# Reading a Nanobody Interface on an NAD-Dependent Epimerase/Dehydratase Domain Protein

R101 on the target is a long, positively charged side chain on a strand, flanked in the folded protein by greasy neighbors such as V65 and V103. Close by, a helix presents L20, M23, L24 and A27, while loops contribute P6, W118 and R158. The target is an NAD-dependent epimerase/dehydratase domain-containing protein from Actinomycetota. What should a binder place against a surface like this?

The binder is a nanobody, whose three variable loops (CDR1, CDR2 and CDR3) usually do most of the touching. Both proteins are numbered sequentially along the chains shown. Read every pose and every binding result below as a computed forecast, not a laboratory measurement.

Target sequence: MGDAVPHVLIVGAGDTGLTLATMLSSAGLPVSTLNRSGRSIDAATALVGDLADSASLVGLPSADVVVFTTAPPSRDDEGYRTAYLDGPQRLLDALPSEPTRAVLTSTTGVYGADDGRWVTATTPPDPSRSTATIVIEGEAALSHRVPTTVVRSAGIWRHPRDARPLDESRAS

Starting binder: QVQLQESGGGLVQAGGSLRLSCAASGNEFDAGFLGWYRQAPGKEREFVAAIILGVLELYADSVKGRFTISRDNAKNTVYLQMNSLKPEDTAVYYCASLDPEYWGQGTQVTVSS

Each variant is compared with the reference, meaning the best design so far. Its edits are carried forward only if it is predicted to beat that reference.

## D30S

Binder residue D30 sits in CDR1. The starting design has no pose the model trusts, so its contacts are unknown. Is the interaction with the target likely to be reinforced by D30S, which swaps an acid for a small, neutral side chain?

Yes, it is likely reinforced, by a plain margin. S30 now makes a slight contact with the target's W118. Perhaps a neutral side chain sits more easily beside this aromatic residue than a charged one. S30 joins the reference.

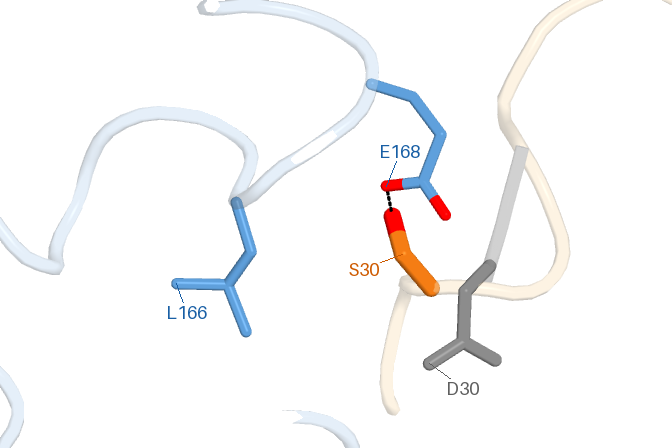
Close-up of D30S, with the old binder laid onto the new pose: old side chain gray, new one orange, and target residues L166 and E168 blue. Only one of the repeated predictions is pictured each time, with dashes for its possible hydrogen bonds; only those that persist from model to model count as bonds in the text.

## D99L

D99, in CDR3, lightly touches T19 and M23 on the target. Should D99L, which trades the acid for a hydrophobic side chain, be prioritized when choosing which binders to make?

No, deprioritize it; predicted binding falls. The model no longer settles on a reliable placement. Leucine could in principle suit M23, so the contacts do not explain the loss.

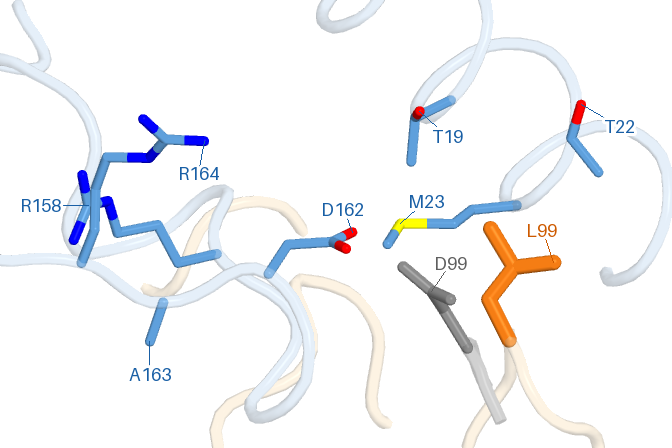
Close-up of D99L, with target residues including T19, T22, M23 and R158.

## Y59N

Y59, at the end of CDR2, grazes the target's P6. Is binding to the target preserved in the Y59N variant, where a smaller, more polar side chain replaces the aromatic ring?

No, it is predicted to be reduced. No dependable pose remains. Asparagine probably offers P6 less nonpolar surface than tyrosine does, though the original contact is already slight.

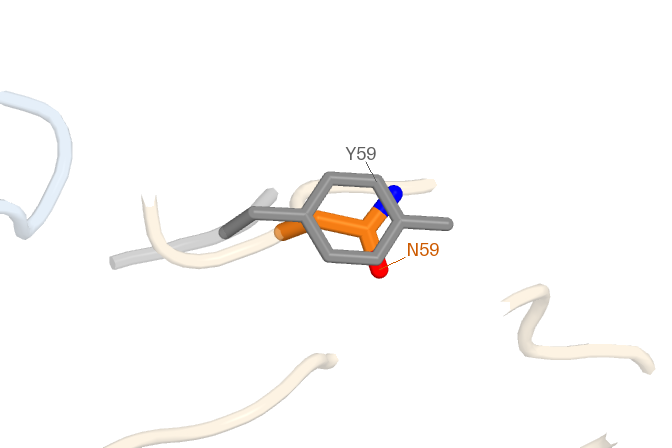
Close-up of Y59N; no target residue is close enough to be drawn.

## F33T/L98P

F33 in CDR1 packs against M23 and A27 of the target helix, and L98 in CDR3 also rests on A27. My supervisor asked me to check this, so I would be grateful for your help: is the F33T/L98P version a better binder than the reference?

No, it is predicted to be a poorer binder. The model cannot place it with confidence. Both edits remove hydrophobic bulk facing the helix, a likely cost, but this pair cannot show which one matters more.

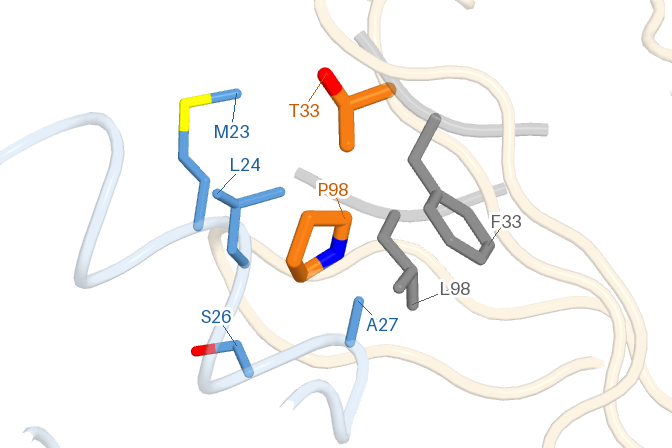
Close-up of L98P and F33T, with target residues M23, L24, S26 and A27.

## S30F/L98D

S30 makes its slight contact with W118, while L98 packs against A27. Relative to the reference, would S30F/L98D be expected to raise or lower binding to the target?

Lower it, most likely. The trusted pose is lost. An acid facing nonpolar A27 is a plausible problem, but S30F arrives at the same time, so the blame cannot be assigned.

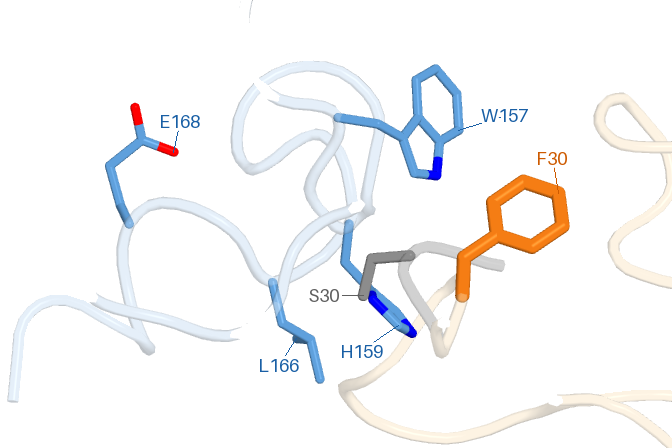
Close-up of S30F, with target residues W157, H159, L166 and E168.

## F33T

F33 packs on M23 and A27. Here threonine replaces it with no other edit. Does the F33T variant weaken or strengthen the association of the binder with the target?

It weakens it, according to the prediction. Again no reliable placement emerges. Threonine is smaller and less hydrophobic, so it probably covers less of the helix. This edit alone is enough to cost predicted binding.

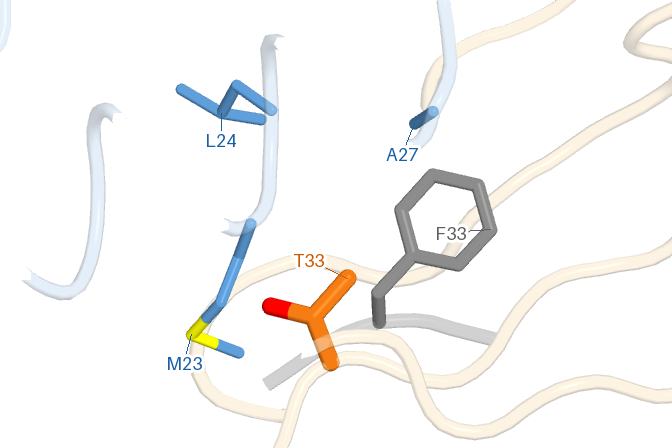
Close-up of F33T, with target residues M23, L24 and A27.

## L58N

L58, in CDR2, packs against the target's P6. Is the interaction with the target likely to be reinforced by L58N, which puts a polar amide in place of a greasy side chain?

No, it is likely undermined. The model loses its grip on the pose. Asparagine is probably too polar to replace leucine's hydrophobic contact with P6.

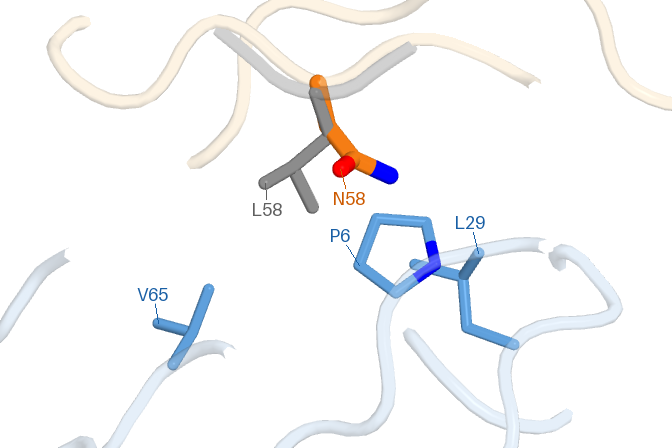
Close-up of L58N, with the variant laid onto the earlier design's pose and target residues P6, L29 and V65.

## S30G/L58A

S30 brushes W118, and L58 packs on P6. Should S30G/L58A, which trims both side chains, be prioritized when choosing which binders to make?

No, deprioritize it; binding is expected to fall. No confident pose survives to show new contacts. Both replacements are smaller, so lost contact surface is a reasonable guess, but the two edits cannot be separated.

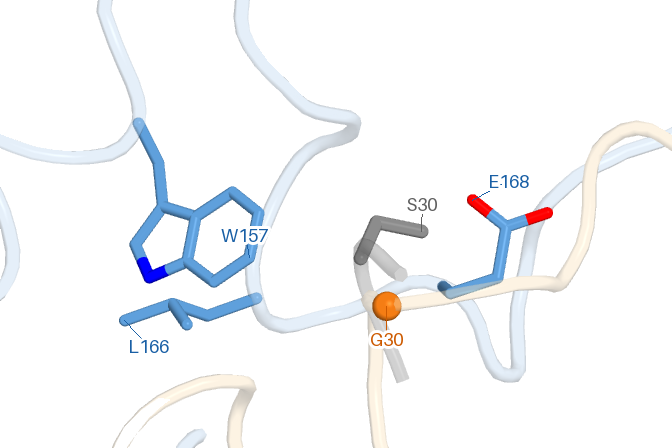
Close-up of S30G, with target residues W157, L166 and E168.

## L58M/P100K

L58 packs on P6; P100, in CDR3, has no steady contact with the target. Is binding to the target preserved in the L58M/P100K variant?

No, it is predicted to be reduced, and the placement becomes unreliable. Methionine is still hydrophobic, while lysine brings a new positive charge. The pair does not reveal which edit does the damage.

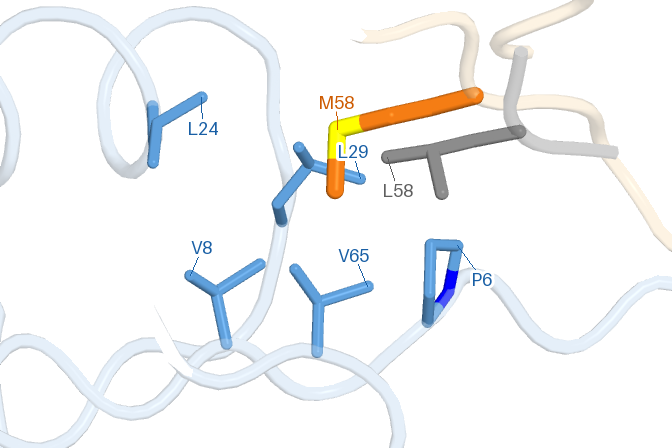
Close-up of L58M, with target residues P6, V8, L24, L29 and V65.

## F33N/D99L

F33 packs on M23 and A27, and D99 lightly touches T19 and M23. My supervisor has another one to check, and I would be grateful for your help: is the F33N/D99L version a better binder than the reference?

No, the two are predicted to be on par, so the reference stays. The pose shifts: N33 keeps M23 but loses A27, while L99 packs on T22 and M23. The new hydrophobic contact from L99 may offset what the smaller, polar N33 gives up.

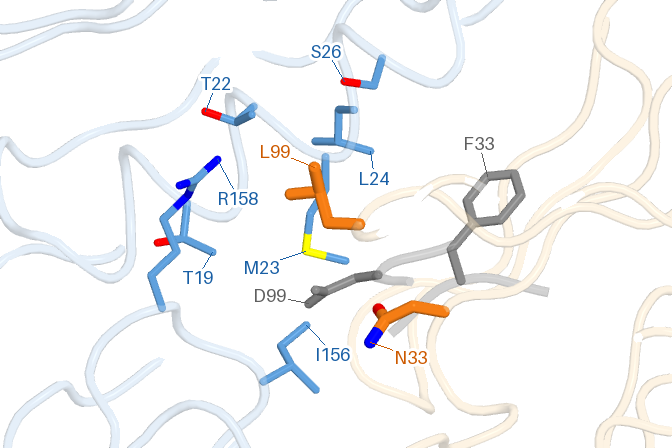
Close-up of D99L and F33N, with target residues including T19, T22, M23 and L24.

## I52V/E101G

I52, in CDR2, packs on the target's L24. E101, in CDR3, has no steady contact with the target. Relative to the reference, would I52V/E101G be expected to raise or lower binding?

Raise it, most likely, and by a large margin. V52 still packs on L24, and G101 still touches nothing steadily. The pose shifts so that L53 gains M23 while Y37 loses A27. These modest exchanges do not account for so large a gain, and neither edit can claim it alone. V52 and G101 both join the reference.

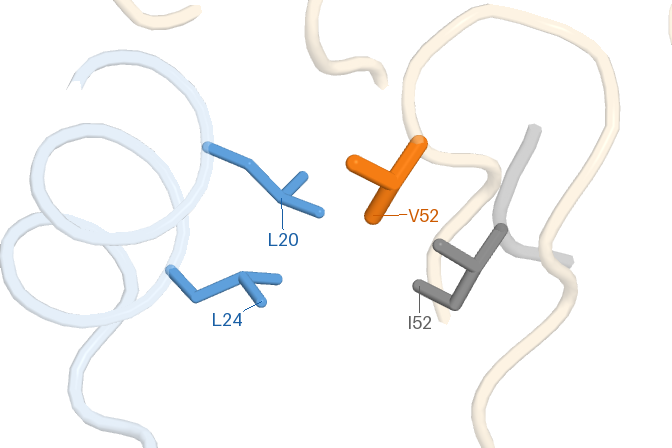
Close-up of I52V, with target residues L20 and L24.

## A31G/L98F

A31, in CDR1, has no steady target contact. In the shifted pose, L98 packs on M23, S26 and A27. Does the A31G/L98F variant weaken or strengthen the association of the binder with the target?

It strengthens it, by a plain margin in the prediction. F98 keeps S26 and A27 but gives up M23, which D99 now covers. F33 gains L24, and L53 loses M23. The larger aromatic ring at 98 may help rearrange these contacts, though A31G could contribute too. G31 and F98 are carried forward.

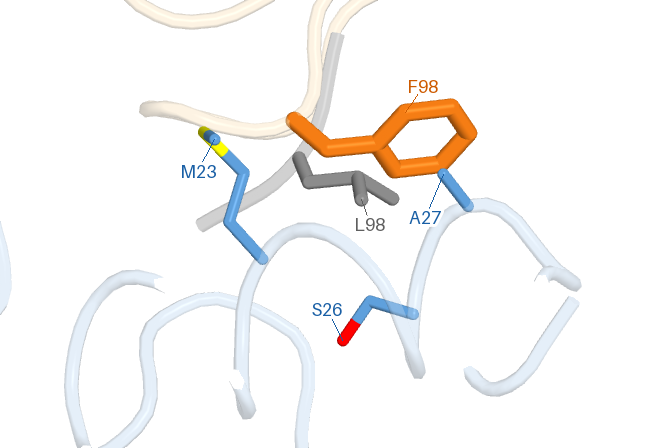
Close-up of L98F, with target residues M23, S26 and A27.

## F33W

F33 now packs on M23, L24 and A27. Is the interaction with the target likely to be reinforced by F33W, which keeps an aromatic side chain but makes it larger?

No, it is likely undermined, and severely. The confident pose disappears. Since tryptophan is also aromatic and hydrophobic, its extra size is the likelier problem.

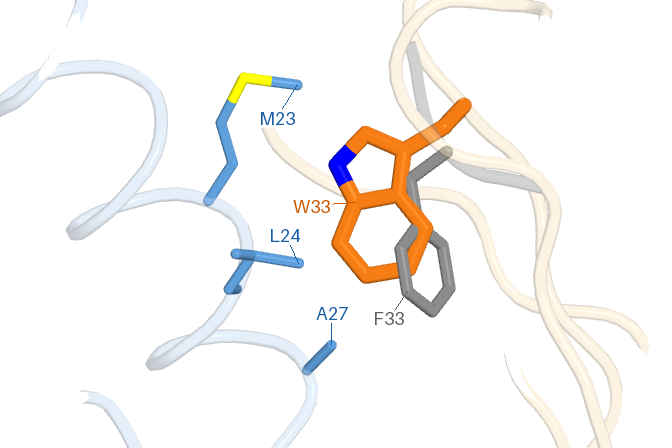
Close-up of F33W, with target residues M23, L24 and A27.

## S30D

In the current reference, S30 lightly touches the target's W157 and R158. Should S30D, which restores the acid found at this position in the starting binder, be prioritized when choosing which binders to make?

No, deprioritize it; predicted binding falls. D30 does form a salt bridge with R158, and so does D99 in the shifted pose. L4's backbone also gains a hydrogen bond to S172, and Y37 packs on L166. But F33 loses L24 and D99 loses M23. The added charge pairing probably does not repay the lost packing on the helix.

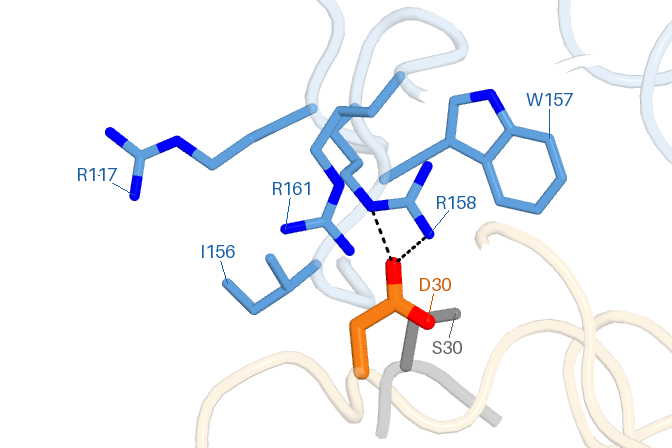
Close-up of S30D, with target residues including W157, R158 and R161.

## F33N/D99R

F33 packs on M23, L24 and A27, and D99 packs on M23. Is binding to the target preserved in the F33N/D99R variant?

No, it is predicted to be sharply reduced, with no trustworthy pose. N33 is smaller and more polar than phenylalanine, and R99 reverses the charge at its position. Either change could hurt, and the pair does not separate them.

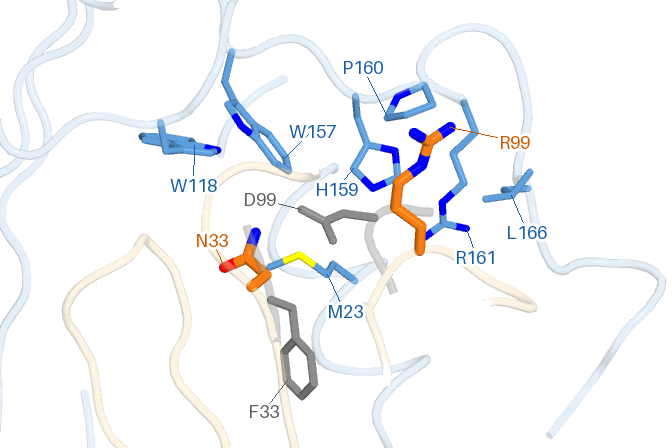
Close-up of D99R and F33N, with the variant laid onto the earlier design's pose and target residues including M23, W118, W157 and R161.

## P100N

P100 still has no steady contact with the target. One more check for my supervisor, with thanks for your help: is the P100N version a better binder than the reference?

No, it is predicted to be a much poorer binder. N100 touches nothing steadily either, yet the pose shifts. V55's backbone hydrogen bond to R101 is lost, along with E57's salt bridge to R101 and F98's packing on S26. The effect looks indirect, perhaps because asparagine lacks the ring that stiffens proline's backbone.

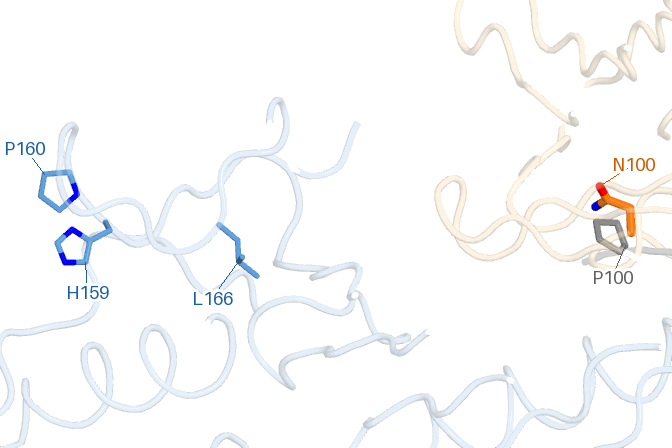
Close-up of P100N, with target residues H159, P160 and L166.

## L56I/F98L

L56, in CDR2, packs on V65, R101 and V103, while F98 packs on S26 and A27. Relative to the reference, would L56I/F98L be expected to raise or lower binding to the target?

Lower it, most likely. I56 keeps only V103. L98 reaches M23, S26, A27 and L166, and there are further gains: L4's backbone hydrogen bonds to S172, Y37 packs on L166 and F47 packs on P6. Against these, F33 loses L24, and both V55 and E57 lose their bonds to R101. Losing that charge pairing may outweigh the added packing, but the edits cannot be judged separately.

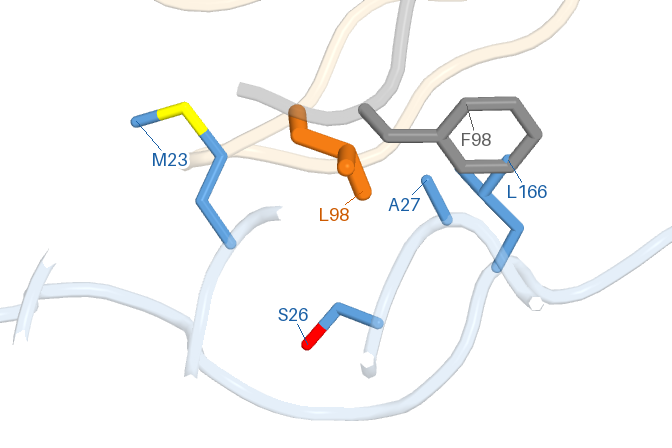
Close-up of F98L, with target residues M23, S26, A27 and L166.

## The best design

The overall best is the reference carrying D30S, A31G, I52V, L98F and E101G. It is predicted to bind far better than the starting binder, with a confident modelled interface.

Final binder: QVQLQESGGGLVQAGGSLRLSCAASGNEFSGGFLGWYRQAPGKEREFVAAIVLGVLELYADSVKGRFTISRDNAKNTVYLQMNSLKPEDTAVYYCASFDPGYWGQGTQVTVSS

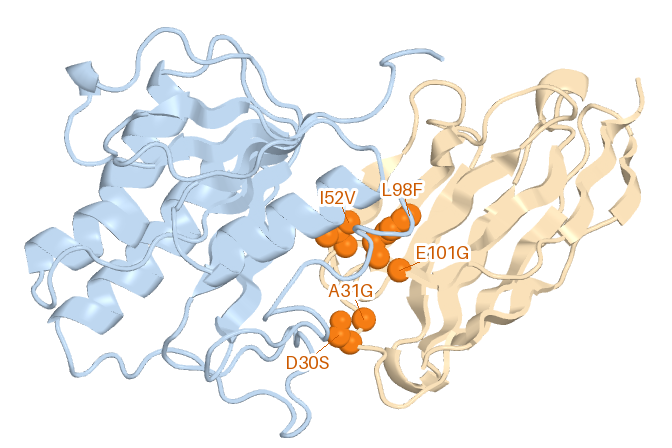
The whole final complex, with the target pale blue, the binder pale orange, and the side chains that differ from the start shown as orange spheres.

## What this target wants from a binder

Toward the target's helix, the predictions favor hydrophobic side chains of the right size. F33 covers M23, L24 and A27; threonine is too little there and tryptophan apparently too much. Asparagine only matches the reference alongside D99L, and fails alongside D99R. At 98, phenylalanine looks best against S26 and A27, though every edit there came with a partner. V52 on L24 and L53 on L20 and W118 complete this greasy face.

Around R101, the model favors a mixed arrangement: an acid at E57 for the salt bridge, V55's backbone for a hydrogen bond, and L56 packing alongside. Two variants that lose both polar bonds are predicted to be worse.

Near P6, keep a hydrophobic side chain at L58, since asparagine alone costs predicted binding. Y59 is also best left alone.

At 30, small and neutral serine is favored over aspartate in both backgrounds tested, even when the acid gains a salt bridge. D99 is the safer choice at its position, although leucine is tolerated beside N33. Keep P100, which matters without touching the target. The separate contributions of A31G, I52V and E101G remain unresolved.

What to avoid, on these predictions, is polar or undersized replacements on the greasy contacts, oversized ones at F33, and any new charge pairing bought by giving up the packing on the helix.